# Designing an antibody Fv against an ABM domain-containing protein

The target is an ABM domain-containing protein, with the sequence: MILEVAVLDVIAGRTPQFEINFNMAKKLISSIEGFADLQLQRCLEQPNRYILLVNWDTLESHTTGFRQSAVYQEWKKLLHEFYNPFPVVQHYELINEA

The starting Fv, numbered sequentially along each chain, is: VH: EVQLVESGGGLVQPGGSLRLSCSASGFTFKRRAMHWVRQVPGKGLVWISFTSAQDYAEAYADSVRGRFIISRDNAKNTLYLEMNNLRGEDTAVYYCARSATDSSDWGQGTLVTVSS VL: DIQLTQSPDSLAVSLGERATINCKSSQSLSNSNGNYLLLNWYQQRPGQPPRLLIHWNSKRASGVPDRFSGSGFGTDFTLTITSLQAEDVAIYYCQQYNFLKYTFGQGTKLEIK

All structures here are computed predictions, and each outcome is a calculated assessment of the interface rather than a measurement.

## 1. Light Asn33→Glu

Light Asn33→Glu leaves predicted binding about level with the starting design, our reference. This CDR-L1 asparagine has no consistent contact with the target, and glutamate only grazes target Lys76. Elsewhere, heavy Ser52 loses its hydrogen bond to target Ser30. Opposite charges lie near each other, but no salt bridge forms, and the mutation is not kept.

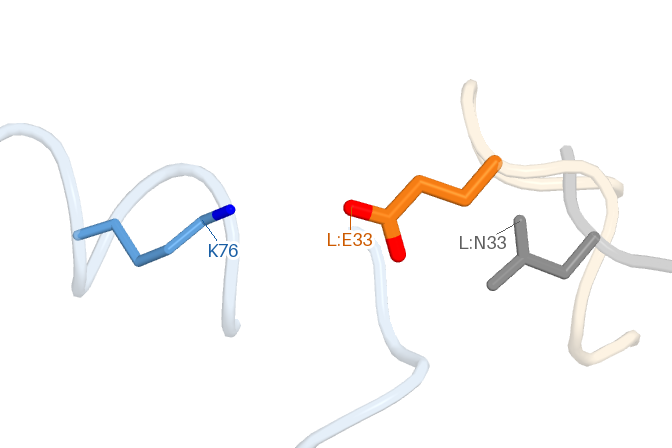
Light Asn33→Glu near target Lys76, with the old side chain in gray, the new one in orange and target residues in blue. These views use one predicted model apiece and draw its polar contacts as dashes; a bond that most other predictions lack is treated as absent in the text.

## 2. Heavy Tyr56→Phe

With heavy Tyr56→Phe, the mutant ranks about the same as the reference. The CDR-H2 tyrosine rests against target Ser30, in a helix, and Phe35, in a loop. Phenylalanine keeps that packing and also reaches target Lys26. The two side chains differ only by a hydroxyl, which therefore seems to contribute little. The reference is unchanged.

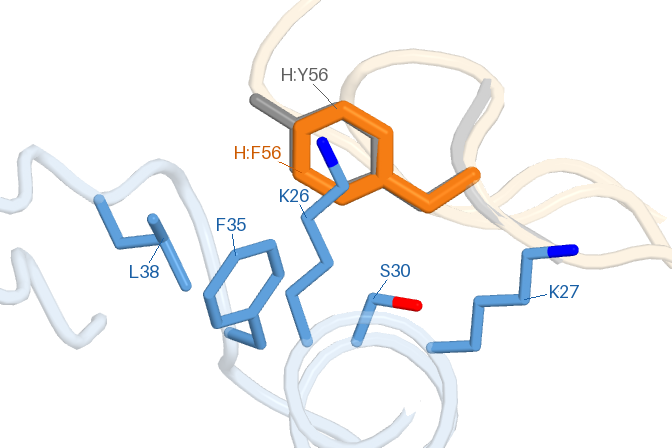
Heavy Tyr56→Phe with target Lys26, Lys27, Ser30, Phe35 and Leu38.

## 3. Heavy Ala53→Lys

Heavy Ala53→Lys is predicted to diminish binding severely. Alanine, in CDR-H2, sets its methyl group against target Phe35 and Ala36, where a loop runs into a strand. With lysine, the model cannot place the antibody reliably, so there are no new contacts to read. A long, charged side chain probably does not fit this close, nonpolar spot. Alanine stays.

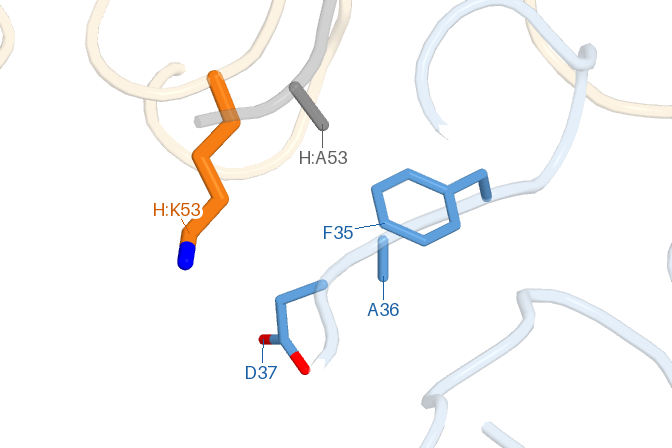
Heavy Ala53→Lys beside target Phe35, Ala36 and Asp37.

## 4. Heavy Tyr56→Leu

The modelled interface improves with heavy Tyr56→Leu. Leucine lies against the same target residues as tyrosine, Ser30 and Phe35. Around it, heavy Ala57 leaves target Lys27, light Phe99 leaves target Leu28, and light Asn31 moves its hydrogen bond from the backbone of target Gln68 to the side chain.

These contacts do not obviously explain the gain, though a smaller hydrophobic side chain may settle here more comfortably than a ring. This mutant becomes the reference.

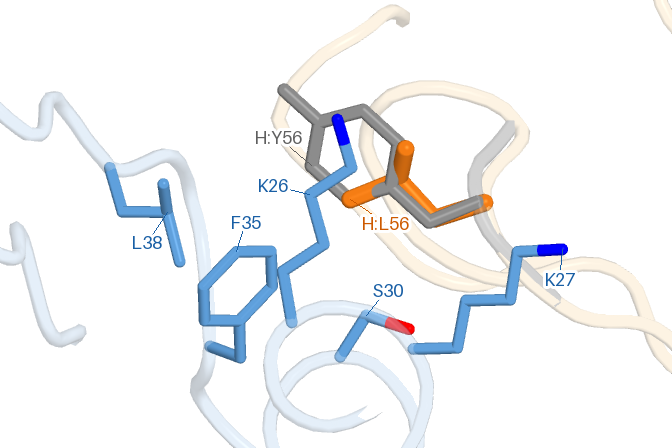
Heavy Tyr56→Leu with target Lys26, Lys27, Ser30, Phe35 and Leu38.

## 5. Heavy Gln54→Tyr / light Asn35→Phe / light Trp56→Lys

The mutant heavy Gln54→Tyr / light Asn35→Phe / light Trp56→Lys is much less likely to bind, by the model. In the reference, heavy Gln54 hydrogen-bonds to the backbone of target Ala36 and leans on Asp37. Light Asn35 hydrogen-bonds to target Gln68, while light Trp56 covers target Glu60 and Thr64 in a helix.

No dependable complex emerges for the mutant. Exchanging amides for rings and a broad aromatic face for a flexible charge could each do harm, but the effects cannot be separated. None is kept.

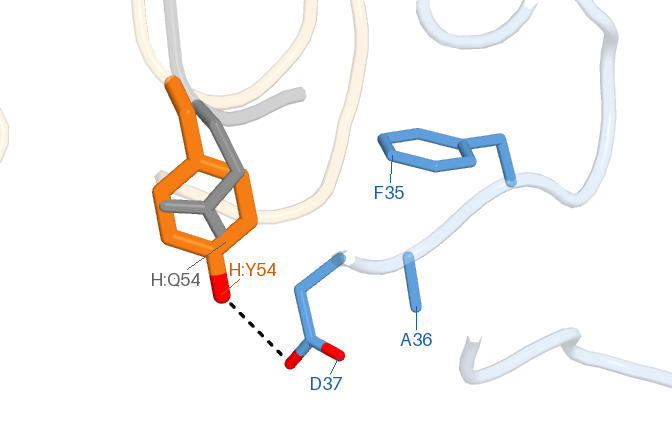
Heavy Gln54→Tyr beside target Phe35, Ala36 and Asp37.

## 6. Heavy Ser52→Glu / light Tyr97→Ile / light Tyr102→Thr

Heavy Ser52→Glu / light Tyr97→Ile / light Tyr102→Thr ranks far lower than the reference. Heavy Ser52 sits close against target Ser30 and hydrogen-bonds to it. In CDR-L3, Tyr97 touches target Glu33, a loop residue, and Tyr102 hydrogen-bonds to that glutamate.

The mutant's position on the target is uncertain. Glutamate may crowd the serine's site, and the shorter light-chain residues may fail to reach target Glu33. Any of the three could be responsible, and all are dropped.

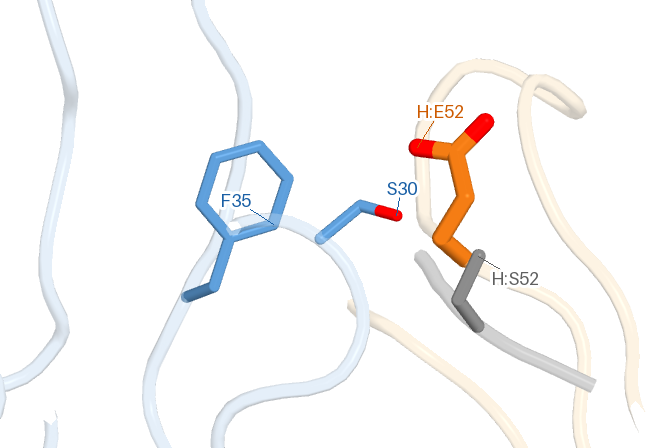
Heavy Ser52→Glu near target Ser30 and Phe35.

## 7. Light Tyr36→Val

Light Tyr36→Val is computed to be roughly neutral. This CDR-L1 tyrosine touches the target in the starting design, but has no stable contact in the current reference, and neither does valine. Neighboring light Leu37 now meets target Thr64 and Gln68, while heavy Arg31 and Phe50 lose their packing on target Met1 and Ser31, respectively. The ring appears dispensable, but the reference stays as it is.

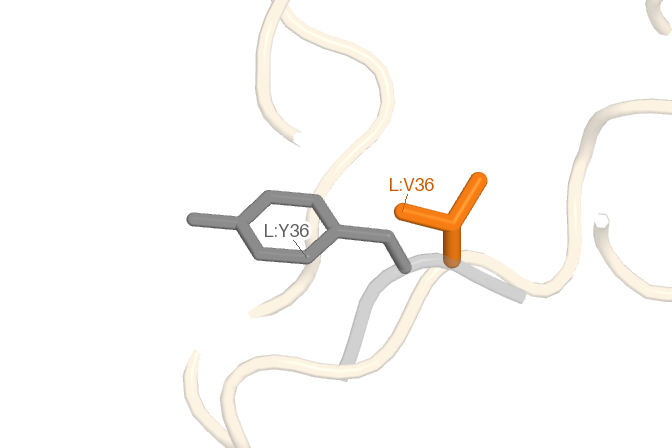
Light Tyr36→Val, with no target residue near enough to be drawn.

## 8. Heavy Phe50→Leu / Leu56→Pro / Thr101→Lys

With heavy Phe50→Leu / Leu56→Pro / Thr101→Lys, the modelled interface deteriorates sharply. In the reference, Phe50 contacts target Ser31, and Leu56 lies on target Ser30 and Phe35. Thr101, in CDR-H3, hydrogen-bonds to target Ser61 and the backbone of target Glu33.

The model finds no trustworthy arrangement for the mutant. Proline could distort CDR-H2, lysine is a poor mimic of a short hydroxyl side chain, and leucine offers less surface than phenylalanine. These remain possibilities, and the whole set is discarded.

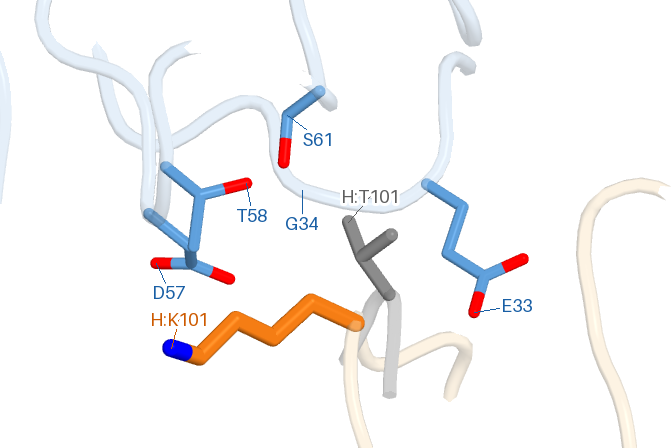
Heavy Thr101→Lys among target Glu33, Gly34, Asp57, Thr58 and Ser61.

## 9. Heavy Arg31→Gly

Heavy Arg31→Gly is computed to be unfavorable. The CDR-H1 arginine forms a salt bridge with target Asp37 and packs against target Met1 and Ala36. Glycine, having no side chain, only brushes target Phe35 and Ala36.

Heavy Ala57 gains contact with target Lys27 and light Leu38 with target Ser69, while light Asn31 loses its hydrogen bond to target Gln68. The likeliest reading is that arginine's charge and reach both suit this strand, and it is retained.

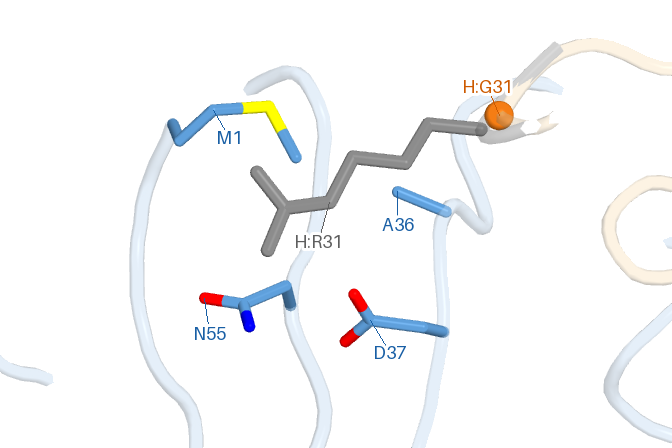
Heavy Arg31→Gly with target Met1, Ala36, Asp37 and Asn55.

## 10. Heavy Arg32→Tyr / light Asn33→Glu / light Tyr36→Val

Heavy Arg32→Tyr / light Asn33→Glu / light Tyr36→Val is predicted to boost binding. In CDR-H1, Arg32 gives up its salt bridge with target Asp57, and tyrosine rests on target Met1 instead. Light residue 33 touches target Gln68 before and after, and light residue 36 still has no lasting contact.

Heavy Thr101 gains a side-chain hydrogen bond to target Asp57, perhaps because the arginine no longer occupies that partner. Light Asn31 adds a hydrogen bond to the backbone of target Gln68, and light Leu37 packs against that glutamine.

Each light mutation was about neutral alone in an earlier reference, but heavy Arg32→Tyr has no test of its own, so the credit belongs to the combination. All three enter the new reference.

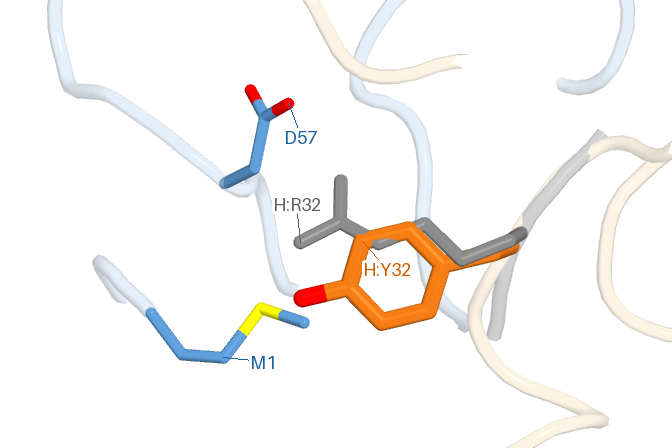
Heavy Arg32→Tyr near target Met1 and Asp57.

## 11. Heavy Thr101→Ile / light Tyr97→Ile / light Leu100→Tyr

The mutant heavy Thr101→Ile / light Tyr97→Ile / light Leu100→Tyr ranks lower. Heavy Thr101 hydrogen-bonds to target Asp57, Ser61 and the backbone of Glu33, whereas isoleucine merely rests against target Glu33. Light Tyr97 has no regular contact in this reference, and its replacement scarcely reaches the same glutamate. Light Tyr100 keeps leucine's contact with target Ser31 and extends to Leu28.

New packing of heavy Ala57 on target Lys27 and light Phe99 on target Ala70 does not compensate. Losing the threonine's polar network is a plausible cause, although it is not isolated. The reference stands.

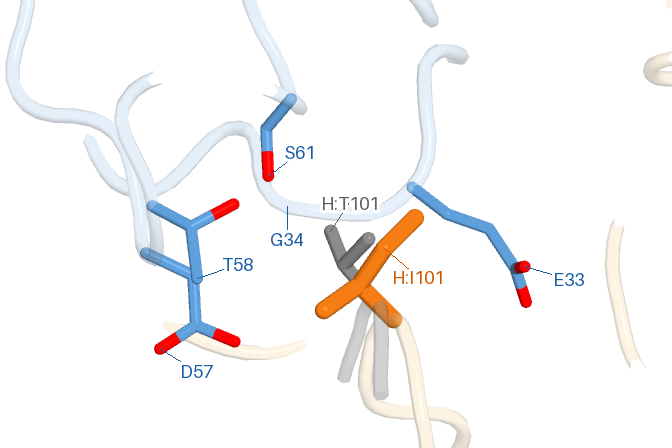
Heavy Thr101→Ile among target Glu33, Gly34, Asp57, Thr58 and Ser61.

## 12. Heavy Ser99→Leu / light Leu100→Ser / light Tyr102→Arg

Predicted binding hardly moves with heavy Ser99→Leu / light Leu100→Ser / light Tyr102→Arg. In CDR-H3, leucine cannot keep serine's hydrogen bond to target Glu33, and light Ser100 largely gives up the packing on target Ser31. Light Arg102, however, replaces tyrosine's hydrogen bond to target Glu33 with a salt bridge, and light Phe99 gains contact with target Ala70. Gains and losses may cancel, or each may be small. Nothing is carried forward.

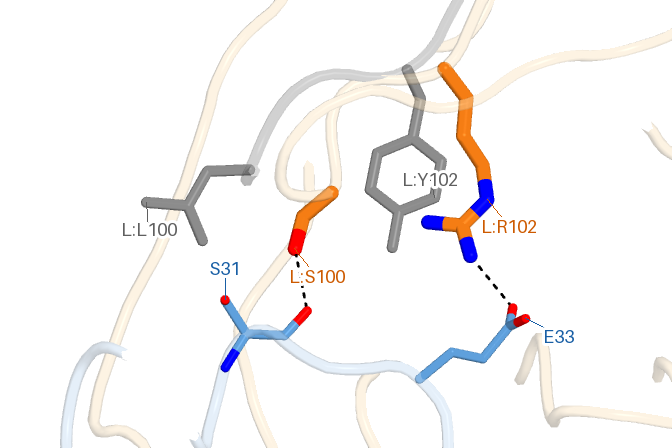
Light Tyr102→Arg / Leu100→Ser beside target Ser31 and Glu33.

## 13. Heavy Ala53→Val

Heavy Ala53→Val makes binding far less likely, according to the model. Alanine fits against target Phe35 and Ala36, but valine yields no convincing complex. Valine is uncharged and only modestly larger, so charge cannot explain both this result and the one for lysine. Lack of room would account for both. Alanine remains.

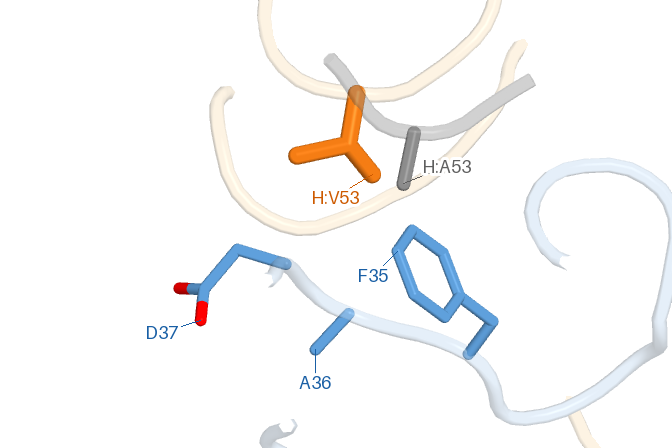
Heavy Ala53→Val beside target Phe35, Ala36 and Asp37.

## 14. Heavy Leu56→Ile

The modelled interface deteriorates with heavy Leu56→Ile. Isoleucine keeps the packing on target Ser30 and Phe35 and adds Lys26. Heavy Ala57 meets target Lys27, light Phe99 meets target Ala70, and light Tyr102 hydrogen-bonds to the backbone of target Ser31. Light Asn31 loses its side-chain hydrogen bond to target Gln68.

The added contacts do not explain a decline. Since these side chains are isomers, shape presumably matters: isoleucine branches closer to the backbone. Leucine is kept.

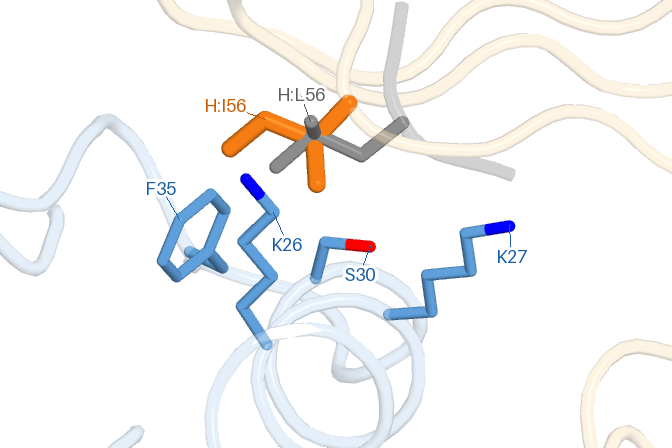
Heavy Leu56→Ile with target Lys26, Lys27, Ser30 and Phe35.

## 15. Light Phe99→Leu

Light Phe99→Leu ranks about level with the reference. The CDR-L3 phenylalanine touches target Val71, in a helix, while the shorter leucine makes no persistent contact. That hydrophobic contact therefore seems to add little to predicted binding. The reference keeps phenylalanine.

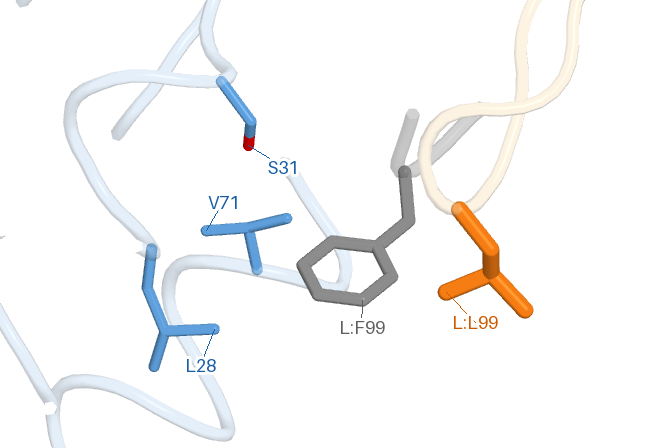
Light Phe99→Leu near target Leu28, Ser31 and Val71.

## 16. Heavy Leu56→Phe

Heavy Leu56→Phe is predicted to diminish binding. The ring reaches target Lys26 as well as leucine's partners, Ser30 and Phe35. Heavy Ala57, light Asn31 and light Glu33 pick up packing on target Lys27, Ala70 and Gln73, respectively.

In exchange, the heavy chain loses the Arg31 salt bridge to target Asp37, the Ser52 packing on target Ser30 and the Ser99 hydrogen bond to target Glu33. The ring may shift how the antibody sits. The result fits the earlier pattern, in which phenylalanine matches tyrosine and leucine outranks tyrosine. Leucine stays.

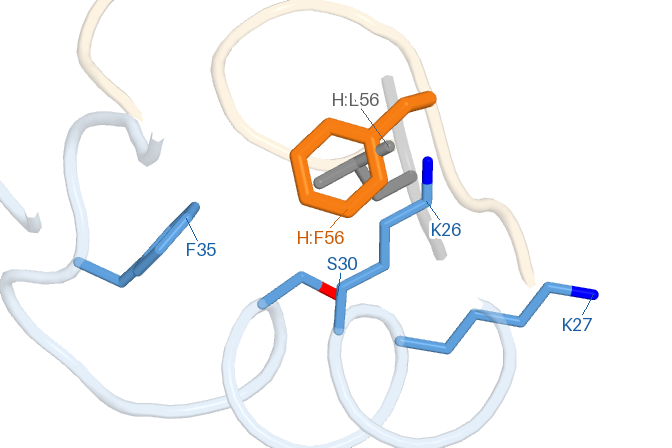
Heavy Leu56→Phe with target Lys26, Lys27, Ser30 and Phe35.

## 17. Heavy Ala33→Lys

Heavy Ala33→Lys is computed to be favorable. This CDR-H1 alanine makes no sustained contact with the target. Lysine reaches across to form a salt bridge with target Glu33 and a hydrogen bond to the backbone of target Ser31. Its ammonium group suits both a carboxylate and a backbone carbonyl, and no existing contact is lost, which probably explains the gain. This mutant becomes the reference.

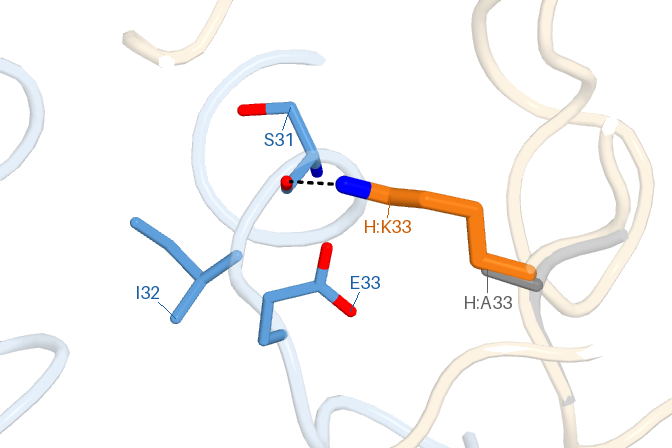
Heavy Ala33→Lys beside target Ser31, Ile32 and Glu33.

## 18. Heavy Leu56→His / light Asn31→Thr / light Phe99→Glu

Heavy Leu56→His / light Asn31→Thr / light Phe99→Glu is less likely to bind, by the model. Histidine still touches target Ser30 but loses Phe35. Light Thr31 preserves a hydrogen bond to target Gln68 and also packs against it. Light Glu99 gives up target Val71 and only skims Ala70. Polar groups replace hydrophobic ones at two sites, which may be the cost, but no single mutation can be blamed. The reference is retained.

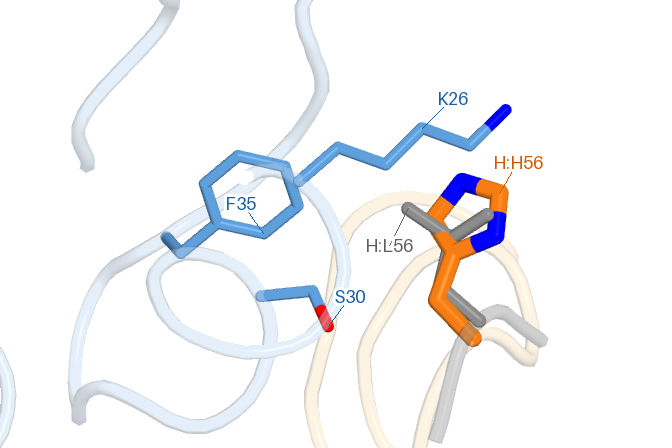
Heavy Leu56→His with target Lys26, Ser30 and Phe35.

## The best design and what the target wants

Mutant 17 is the best design overall, ranking far higher than the start, with a confidently predicted interface. It carries heavy Arg32→Tyr / Ala33→Lys / Tyr56→Leu and light Asn33→Glu / Tyr36→Val.

Its sequence is: VH: EVQLVESGGGLVQPGGSLRLSCSASGFTFKRYKMHWVRQVPGKGLVWISFTSAQDLAEAYADSVRGRFIISRDNAKNTLYLEMNNLRGEDTAVYYCARSATDSSDWGQGTLVTVSS VL: DIQLTQSPDSLAVSLGERATINCKSSQSLSNSEGNVLLLNWYQQRPGQPPRLLIHWNSKRASGVPDRFSGSGFGTDFTLTITSLQAEDVAIYYCQQYNFLKYTFGQGTKLEIK

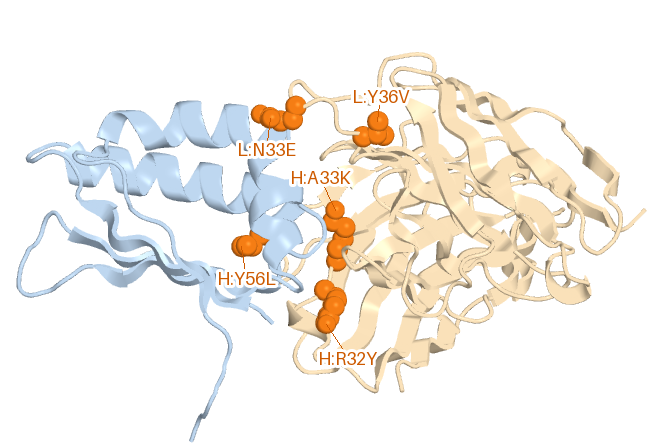
The whole final complex, with the target in pale blue, the binder in pale orange and side chains that differ from the start as orange spheres.

The predictions favor positive charges that can reach the target's acidic residues: heavy Arg31 for target Asp37, and heavy Lys33 for target Glu33. Charge pairing is not required everywhere, since the best design does without the salt bridge to target Asp57.

Against target Ser30, Phe35 and Ala36, the model favors a close fit. Heavy position 53 needs a side chain as small as alanine, and heavy position 56 does better with leucine than with isoleucine or the aromatic residues tried.

Hydrogen bonds come from heavy Ser52, Gln54, Ser99 and Thr101, and from light Asn31, Asn35 and Tyr102, while light Trp56 and Leu37 supply packing around target Thr64. Keeping these polar groups and hydrophobic surfaces is prudent, though none was mutated alone. Light positions 33, 36 and 99 tolerate the single mutations tried.

The predictions argue against adding bulk at heavy position 53, stripping the side chain from heavy position 31, and replacing several established contact residues at once with very different chemistry.